Designing a minibinder against a DUF4178 domain-containing protein

A tryptophan on one of the target's strands is the landmark of this site, which also takes in neighbouring strands, a helix and several loops. The target is a DUF4178 domain-containing protein from Alteromonadales, and the binder is a helical miniprotein of 80 residues. All structures and binding effects here come from computation, with nothing measured.

Target sequence: MIHRPHGWVILKFTNEDDVFFKIFGSWRGGYLDGDSWRFSSGSNEPPVLSDCGRYWIWHQESGSCYHLPVKGEDGYSHYTAQILGSILIQSGVNGVFIERVKLSAILE

Starting binder: GGYYSPEENKAIARERAEKIRKVVDALEAAGNKSEELKKELESLFKYAVEHMSPKQMNLLLDLMSEDMWKAFLQFLAKMD

The predicted pose of the binder on its target:
Amino acid sequence: MIHRPHGWVILKFTNEDDVFFKIFGSWRGGYLDGDSWRFSSGSNEPPVLSDCGRYWIWHQESGSCYHLPVKGEDGYSHYTAQILGSILIQSGVNGVFIERVKLSAILE
Amino acid sequence: GGYYSPEENKAIARERAEKIRKVVDALEAAGNKSEELKKELESLFKYAVEHMSPKQMNLLLDLMSEDMWKAFLQFLAKMD
């Protein structure tokens, strides 16, 4: 399955000795539904830039794949910004720390 | 489906929050060892993420206790 969010944010999860990265994807809603969001399953492999250079290809542990628009990094919808903000504020409550990181920091 | 009124959105969010709270409380009472309750909780959070509207979801998050937030963050860490 290929997911193509309109905007995306990389989140670093730290849980004691485990560190892993997930994609927070945002989609603008259509006719009857509001905007939506999803966390990817995660990956320890870096993404690969598409041949056209317009999106990153990032395979996830679940077998799903994300096509991330290069210009969509740190983009949210109105609703999904509230969701992400609430999640970040609540991080650390149970020993799971979540922080935003730039894709460039993952690539080196 | 169709749009919900503000009163309907609030009622839906409250109903969902109560279901989550009851399972979180039951899990805590069971020493967090019941796989049936863990699966039920995962299903409730998955429903919220996949099916609740933005208004309903924001209302749900406003109703969540610290224990419910702890469970939700653990769910997000395992989410596919």

Each variant makes one or more swaps in the current lead, the best binder so far.

Q: Binder Pro54, in helix 3, rests on target Gly34 and Tyr79, while Trp69, in helix 4, lies against target Ser86, Ile87 and Gln90. Do Pro54Tyr and Trp69Gln strengthen the binder's hold?

A: No, predicted binding gets weaker, and the variant cannot be placed reliably. Tyrosine may crowd its neighbours, or glutamine may cover the target helix less well than tryptophan.

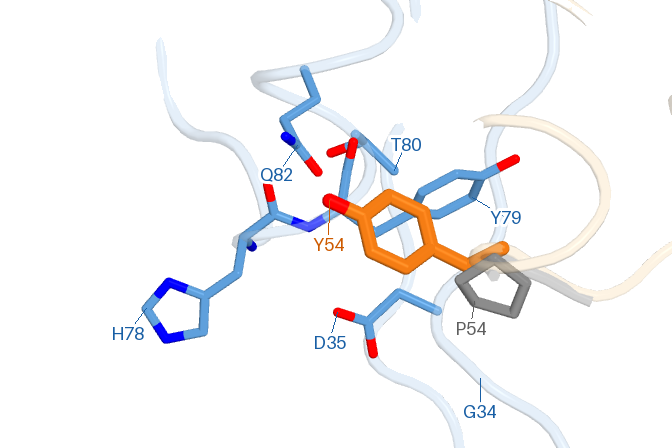
Pro54Tyr overlaid on the earlier pose near target Gly34, Asp35 and Tyr79, with the old side chain gray, the new one orange and target residues blue. Each close-up shows one of several predicted models, with close polar atoms joined by dashes; a bond that most other predictions lack is treated as absent in the text.

Q: Binder Lys19, in helix 1, has no lasting target contact. Met79, in the binder's tail, touches target Phe39 and hydrogen-bonds through its backbone to Lys22. Do Lys19Arg and Met79Arg raise binding?

A: They do, by a large predicted margin, and this becomes the current lead. Arg79 forms salt bridges with target Asp18 and Glu61 and leans on Phe20. The binder shifts, bringing Pro54 against target Asp35 and Ser36. Arg19 stays out of contact, so the new charge pairing is the likelier cause, though neither swap is tested alone.

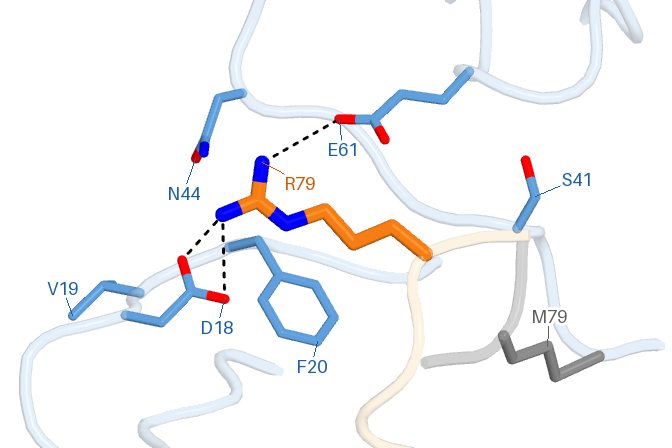
Met79Arg near target Asp18, Phe20 and Glu61, with the old binder overlaid on the new pose.

Q: The backbone of binder loop residue Met52 hydrogen-bonds to target Trp37, and Arg79 pairs with the two target acids. What do Met52Leu and Arg79Phe do to the interaction?

A: They loosen it greatly in the prediction. Leu52 loses contact, and Phe79 only grazes target Ser41 and Glu61. An aromatic ring cannot replace the salt bridges, which probably explains much of the loss.

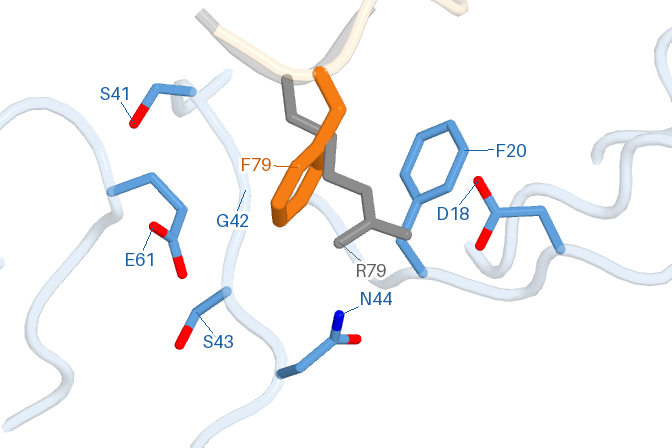
Arg79Phe beside target Asp18, Phe20, Ser41 and Glu61.

Q: Binder Asn58, in helix 3, hydrogen-bonds to the target backbone at Tyr79 and Ile83. In helix 4, Phe72 brushes target Ile87, Leu76 nestles against target Phe13, Phe39 and Ile87, and Ala77 meets target Val96. Do Asn58Gly, Phe72Trp, Leu76Val and Ala77Glu strengthen the hold?

A: No, computed binding gets far weaker, with no dependable pose. Glycine cannot make those side-chain bonds and glutamate brings charge to a nonpolar patch, but any of the four could contribute.

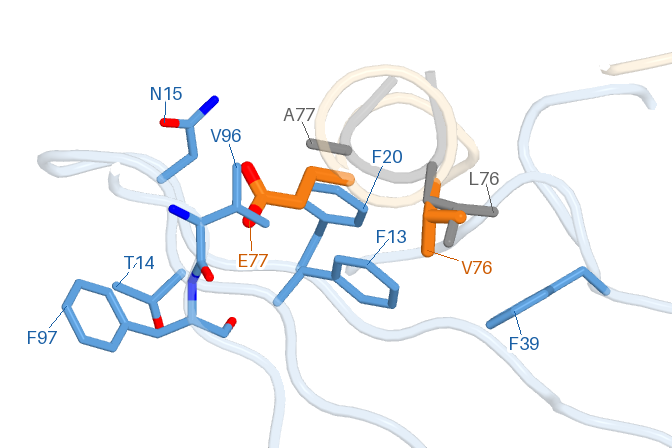
Leu76Val and Ala77Glu overlaid on the earlier pose near target Phe13, Phe39 and Val96.

Q: With binder Leu76 and Ala77 still on that nonpolar patch, does the smaller combination of Leu76Val and Ala77Ile raise binding?

A: It doesn't; predicted binding drops sharply, and the binder's placement is uncertain. Valine may fall short of the target's phenylalanines, and isoleucine may be too bulky. Both also branch close to the backbone, which helices tend to disfavor.

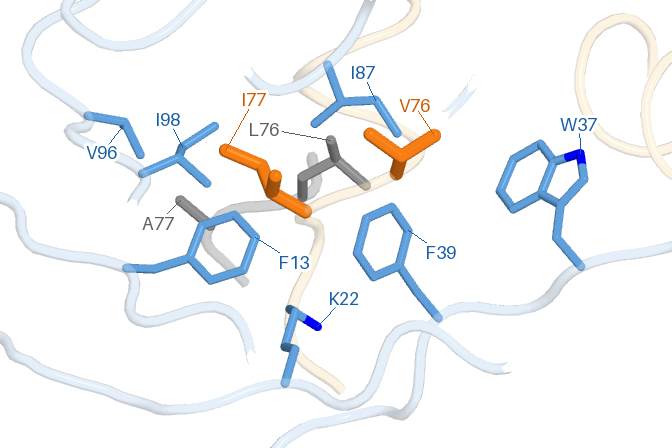
Leu76Val and Ala77Ile among target Phe13, Phe39, Ile87 and Val96.

Q: Binder Leu73, in helix 4, contacts target Gln90, Val93 and Val96, while Arg79 holds target Asp18 and Glu61. What do Leu73Asn and Arg79Met do to the interaction?

A: They loosen the modelled interaction severely, leaving no clear pose. The variant gives up both a nonpolar side chain and a positive charge, and either loss could matter.

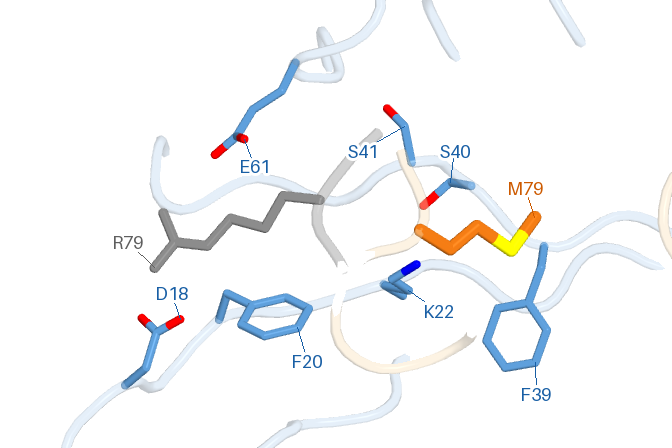
Arg79Met overlaid on the earlier pose near target Asp18, Phe39 and Glu61.

Q: Binder Arg79 reaches target Asp18, Phe20 and Glu61. Does Arg79Ser alone strengthen the hold?

A: No, binding is predicted to be far weaker. Ser79 just skims target Lys22 and Ser41, and the binder shifts, taking Pro54 off target Asp35 and Ser36. This single swap shows that the arginine matters, probably for both its reach and its charge.

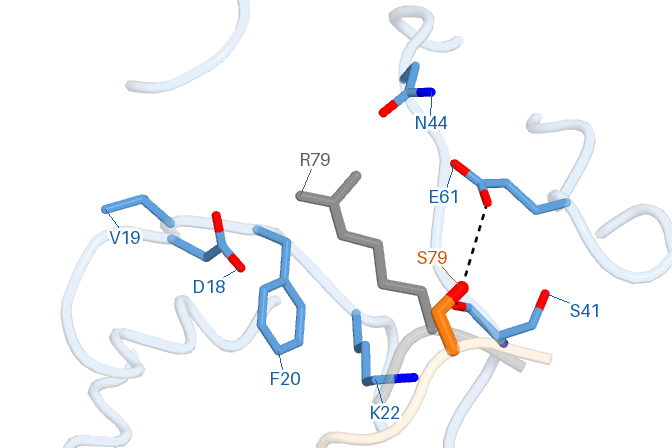
Arg79Ser with target Asp18, Lys22, Ser41 and Glu61.

Q: In the current lead, Pro54 sits among target Asp35, Ser36, Trp37, Tyr79 and Thr80. Does Pro54Ser raise binding?

A: It doesn't; predicted binding is about flat, so proline stays. Ser54 hydrogen-bonds to the backbone of target Asp35 but lacks the ring's packing, and the two effects may cancel.

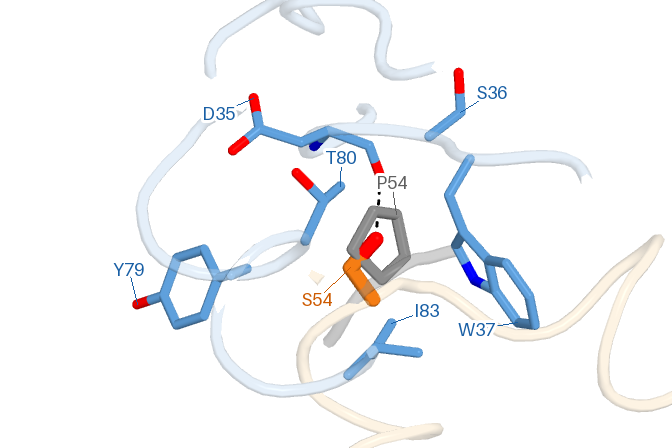
Pro54Ser beside target Asp35, Trp37 and Tyr79.

Q: Starting from the same proline in the same niche, what does Pro54Thr do to the interaction?

A: It tightens the predicted interaction and joins the current lead. Thr54 bonds to the backbone of target Asp35 and also fits against Trp37, Tyr79, Thr80 and Ile83. Threonine offers serine's hydroxyl plus a methyl group, which seems to supply the packing that serine lacks.

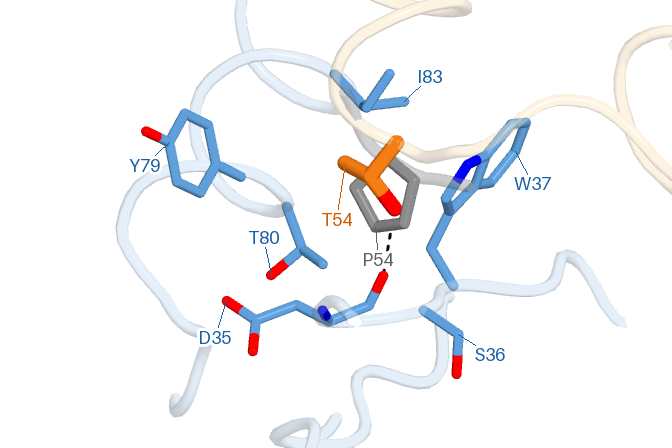
Pro54Thr among target Asp35, Trp37, Tyr79, Thr80 and Ile83.

Q: Binder Leu76 now touches target Phe39 and Ile87, with its backbone bonded to target Lys22. Does Leu76Glu strengthen the hold?

A: No, expected binding is much weaker, and no trustworthy pose emerges. Burying a carboxylate against nonpolar side chains is probably too costly, even with a lysine nearby.

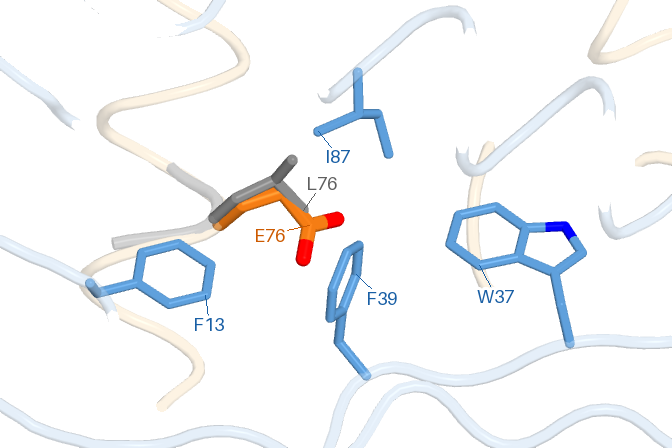
Leu76Glu overlaid on the earlier pose among target Phe13, Trp37, Phe39 and Ile87.

Q: Binder Glu42, in helix 2, and Ser65, in a loop, make no regular target contact. Asp62, in helix 3, grazes target Gln82, and the terminal Asp80 grazes target Ser41 and Ser62. Do Glu42Asp, Asp62Lys, Ser65Thr and Asp80Pro raise binding?

A: They do in the prediction, and all four enter the current lead. Pro80 settles against target Ser41, Glu61 and Ser62, while the other three have no lasting contact. Elsewhere, binder Asn58 gains a hydrogen bond to target Gln82, and binder Leu61 and Leu76 reach target Ser86 and Phe13, respectively. Proline may help by adding packing and removing an acidic side chain near target Glu61, but the gain belongs to the set.

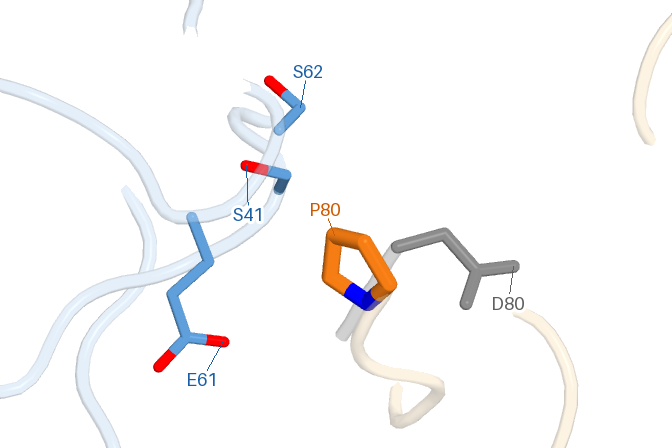
Asp80Pro beside target Ser41, Glu61 and Ser62.

Q: Binder Asn9, in helix 1, is out of contact, and Val49, in helix 2, touches target Trp37. Binder Asn58 hydrogen-bonds to target Tyr79, Gln82 and Ile83, and Gln74, in helix 4, to the backbone of target Asn94. What do Asn9Met, Val49Leu, Asn58His and Gln74Ser do to the interaction?

A: They loosen the computed interaction greatly, and the pose is unresolved. Histidine may not reproduce asparagine's hydrogen bonds, though a larger residue at 49 or a shorter one at 74 could also hurt.

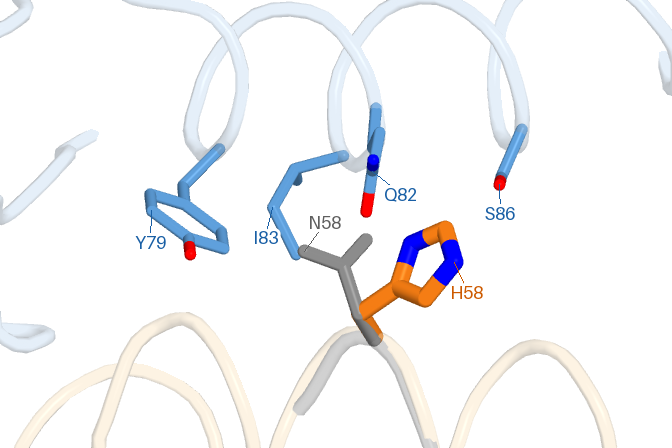
Asn58His overlaid on the earlier pose near target Tyr79, Gln82 and Ile83.

Q: Binder Lys55, in helix 3, lies against target Tyr79, and binder Arg79 keeps its salt bridges. Do Lys55Gly and Arg79Glu strengthen the hold?

A: No, predicted binding gets far weaker, without a reliable pose. Glutamate would likely be repelled by target Asp18 and Glu61, and glycine may cost both packing and helix stability.

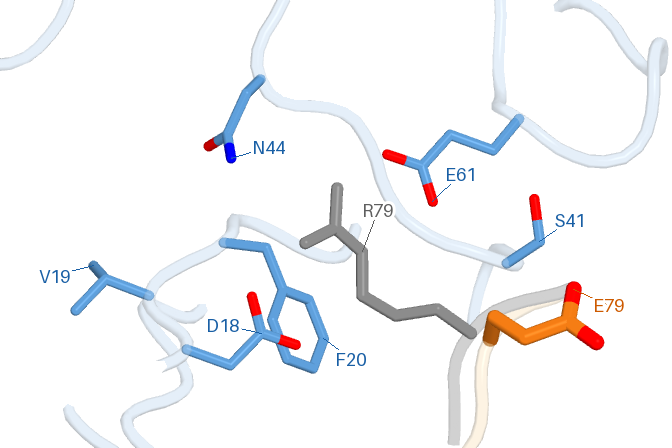
Arg79Glu overlaid on the earlier pose near target Asp18, Phe20 and Glu61.

Q: Binder Asn9 has no target partner. In helix 4, Lys70 meets target Val93 and Asn94, Phe72 meets target Ile87, and Leu73 meets target Gln90, Val93 and Val96. Do Asn9Asp, Lys70Gln, Phe72Met and Leu73Phe raise binding?

A: They don't; modelled binding falls steeply, and no placement is convincing. Positions 72 and 73 remain nonpolar, so shape may matter there, although the four effects cannot be separated.

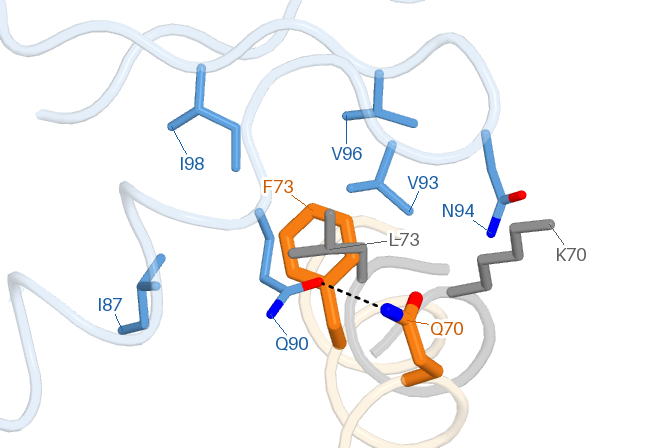
Leu73Phe and Lys70Gln near target Gln90, Val93, Asn94 and Val96.

Q: Binder Val49 and Thr54 both touch target Trp37, Asn58 bonds to the target helix, and Leu76 rests on target Phe13, Phe39 and Ile87. What do Val49Phe, Thr54Leu, Asn58Tyr and Leu76Glu do to the interaction?

A: They are predicted to loosen it drastically, with no settled pose. Leu76Glu is damaging by itself and may be enough here, so the result says little about the other three.

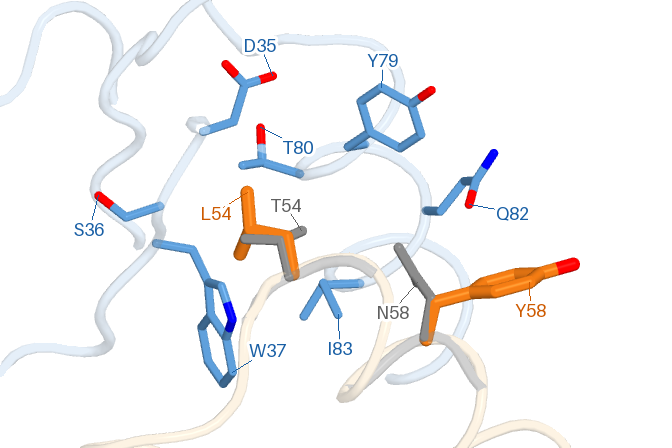
Asn58Tyr and Thr54Leu overlaid on the earlier pose near target Asp35, Trp37, Tyr79 and Gln82.

Q: Binder Lys55, Asn58 and Phe72 contact the target helix between Tyr79 and Ile87, while binder Arg79 engages the acidic pair. Do Lys55Ser, Asn58Tyr, Phe72Trp and Arg79Glu strengthen the hold?

A: No, computed binding is much weaker, and the arrangement is uncertain. Charge reversal is again a suspect, and the two enlarged side chains may crowd the target helix.

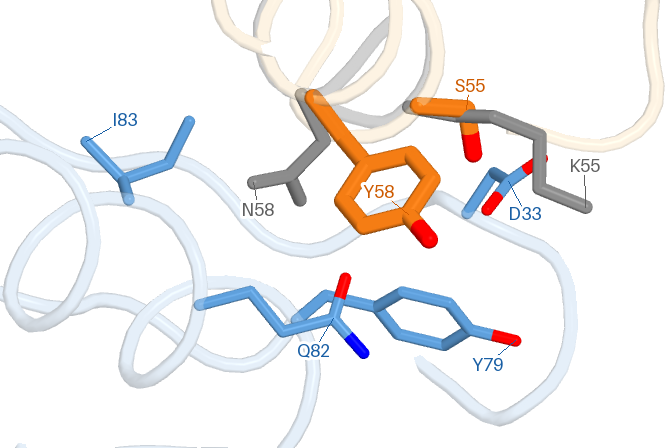
Asn58Tyr and Lys55Ser overlaid on the earlier pose near target Tyr79, Gln82 and Ile83.

Q: Binder Asn58 bonds to the target helix, Lys70 and Leu73 both meet target Val93, and Ala77 touches target Asn15 and Val96. Do Asn58Tyr, Lys70Ser, Leu73Arg and Ala77Val raise binding?

A: They don't; they lower predicted binding greatly and leave the pose in doubt. Lost hydrogen bonds at 58 and a charge beside the target's valines are plausible causes, neither tested separately.

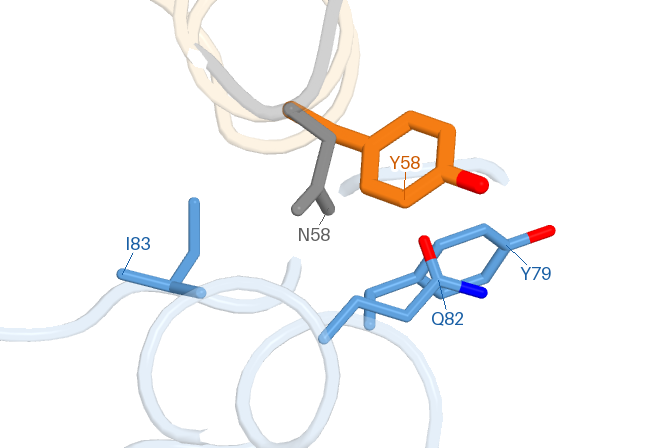
Asn58Tyr overlaid on the earlier pose beside target Tyr79, Gln82 and Ile83.

Q: Binder Met57, in helix 3, lies against target Trp37 and Ile83. What does Met57Ile do to the interaction?

A: It loosens the modelled interaction severely, with no reliable contacts to show why. Both residues are nonpolar, so methionine's long, flexible chain may fit where a shorter, branched one cannot.

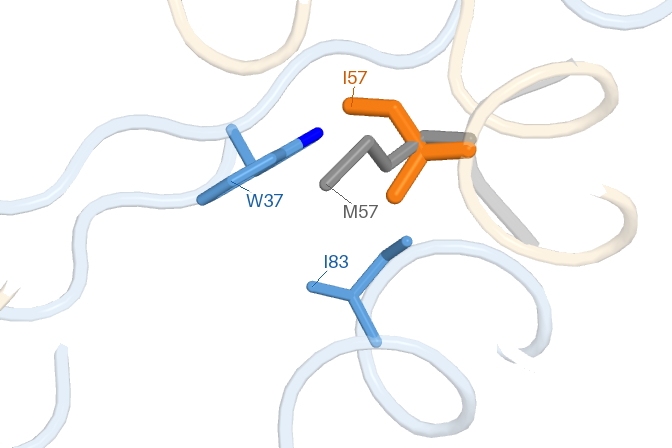
Met57Ile overlaid on the earlier pose beside target Trp37 and Ile83.

Q: Binder Pro6, in helix 1, is out of contact, Thr54 bonds to target Asp35, Arg79 pairs with the target acids, and Pro80 rests on target Ser41, Glu61 and Ser62. Do Pro6Glu, Thr54Asn, Arg79Met and Pro80Asp strengthen the hold?

A: No, predicted binding gets far weaker. Binder Asn54 touches only target Tyr79, and Met57 leaves target Trp37 and Ile83. Met79 returns to target Phe39 and Lys22, and Asp80 hydrogen-bonds to target Arg38, Ser41 and Ser62. These bonds apparently cannot repay the lost salt bridges and packing.

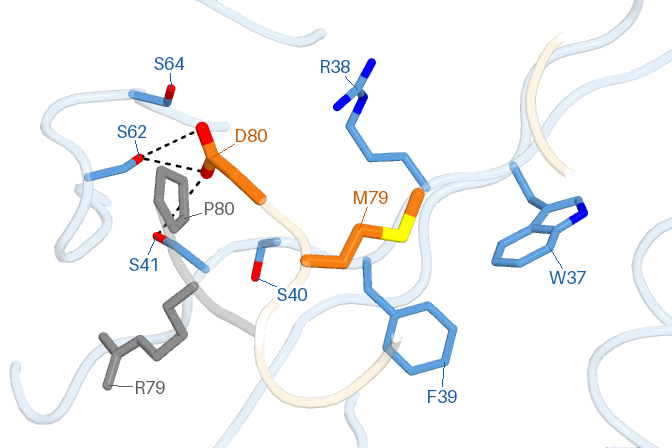
Arg79Met and Pro80Asp near target Arg38, Phe39, Ser41 and Ser62, with the old binder overlaid on the new pose.

The best design carries Lys19Arg, Glu42Asp, Pro54Thr, Asp62Lys, Ser65Thr, Met79Arg and Asp80Pro. It is predicted to bind far better than the starting binder, with a confidently modelled interface.

Final binder: GGYYSPEENKAIARERAERIRKVVDALEAAGNKSEELKKELDSLFKYAVEHMSTKQMNLLLKLMTEDMWKAFLQFLAKRP

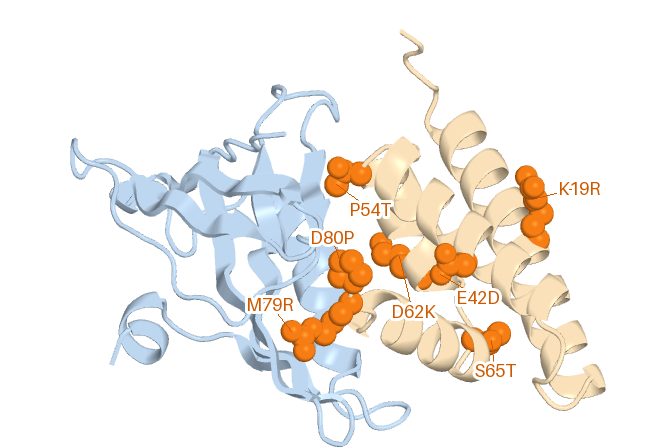
The whole final complex, with the target pale blue, the binder pale orange and side chains that differ from the start as orange spheres.

The predictions favor a binder that lays helices 3 and 4 across the site and anchors its tail with a long, positive side chain, Arg79, at target Asp18 and Glu61. In helix 3 they favor threonine at 54, for a hydrogen bond combined with packing, and flexible methionine at 57, against target Trp37 and Ile83. In helix 4 they favor nonpolar leucine at 76, on target Phe13, Phe39 and Ile87. Single swaps support each of these choices.

On the weaker evidence of combined swaps, they also favor a compact hydrogen-bonding Asn58, Pro80 at the binder's tip, and a nonpolar binder face of Trp69, Phe72, Leu73 and small Ala77. They argue against a neutral or acidic residue at 79, an acid at 76 and isoleucine at 57, and against assuming that one nonpolar side chain can stand in for another.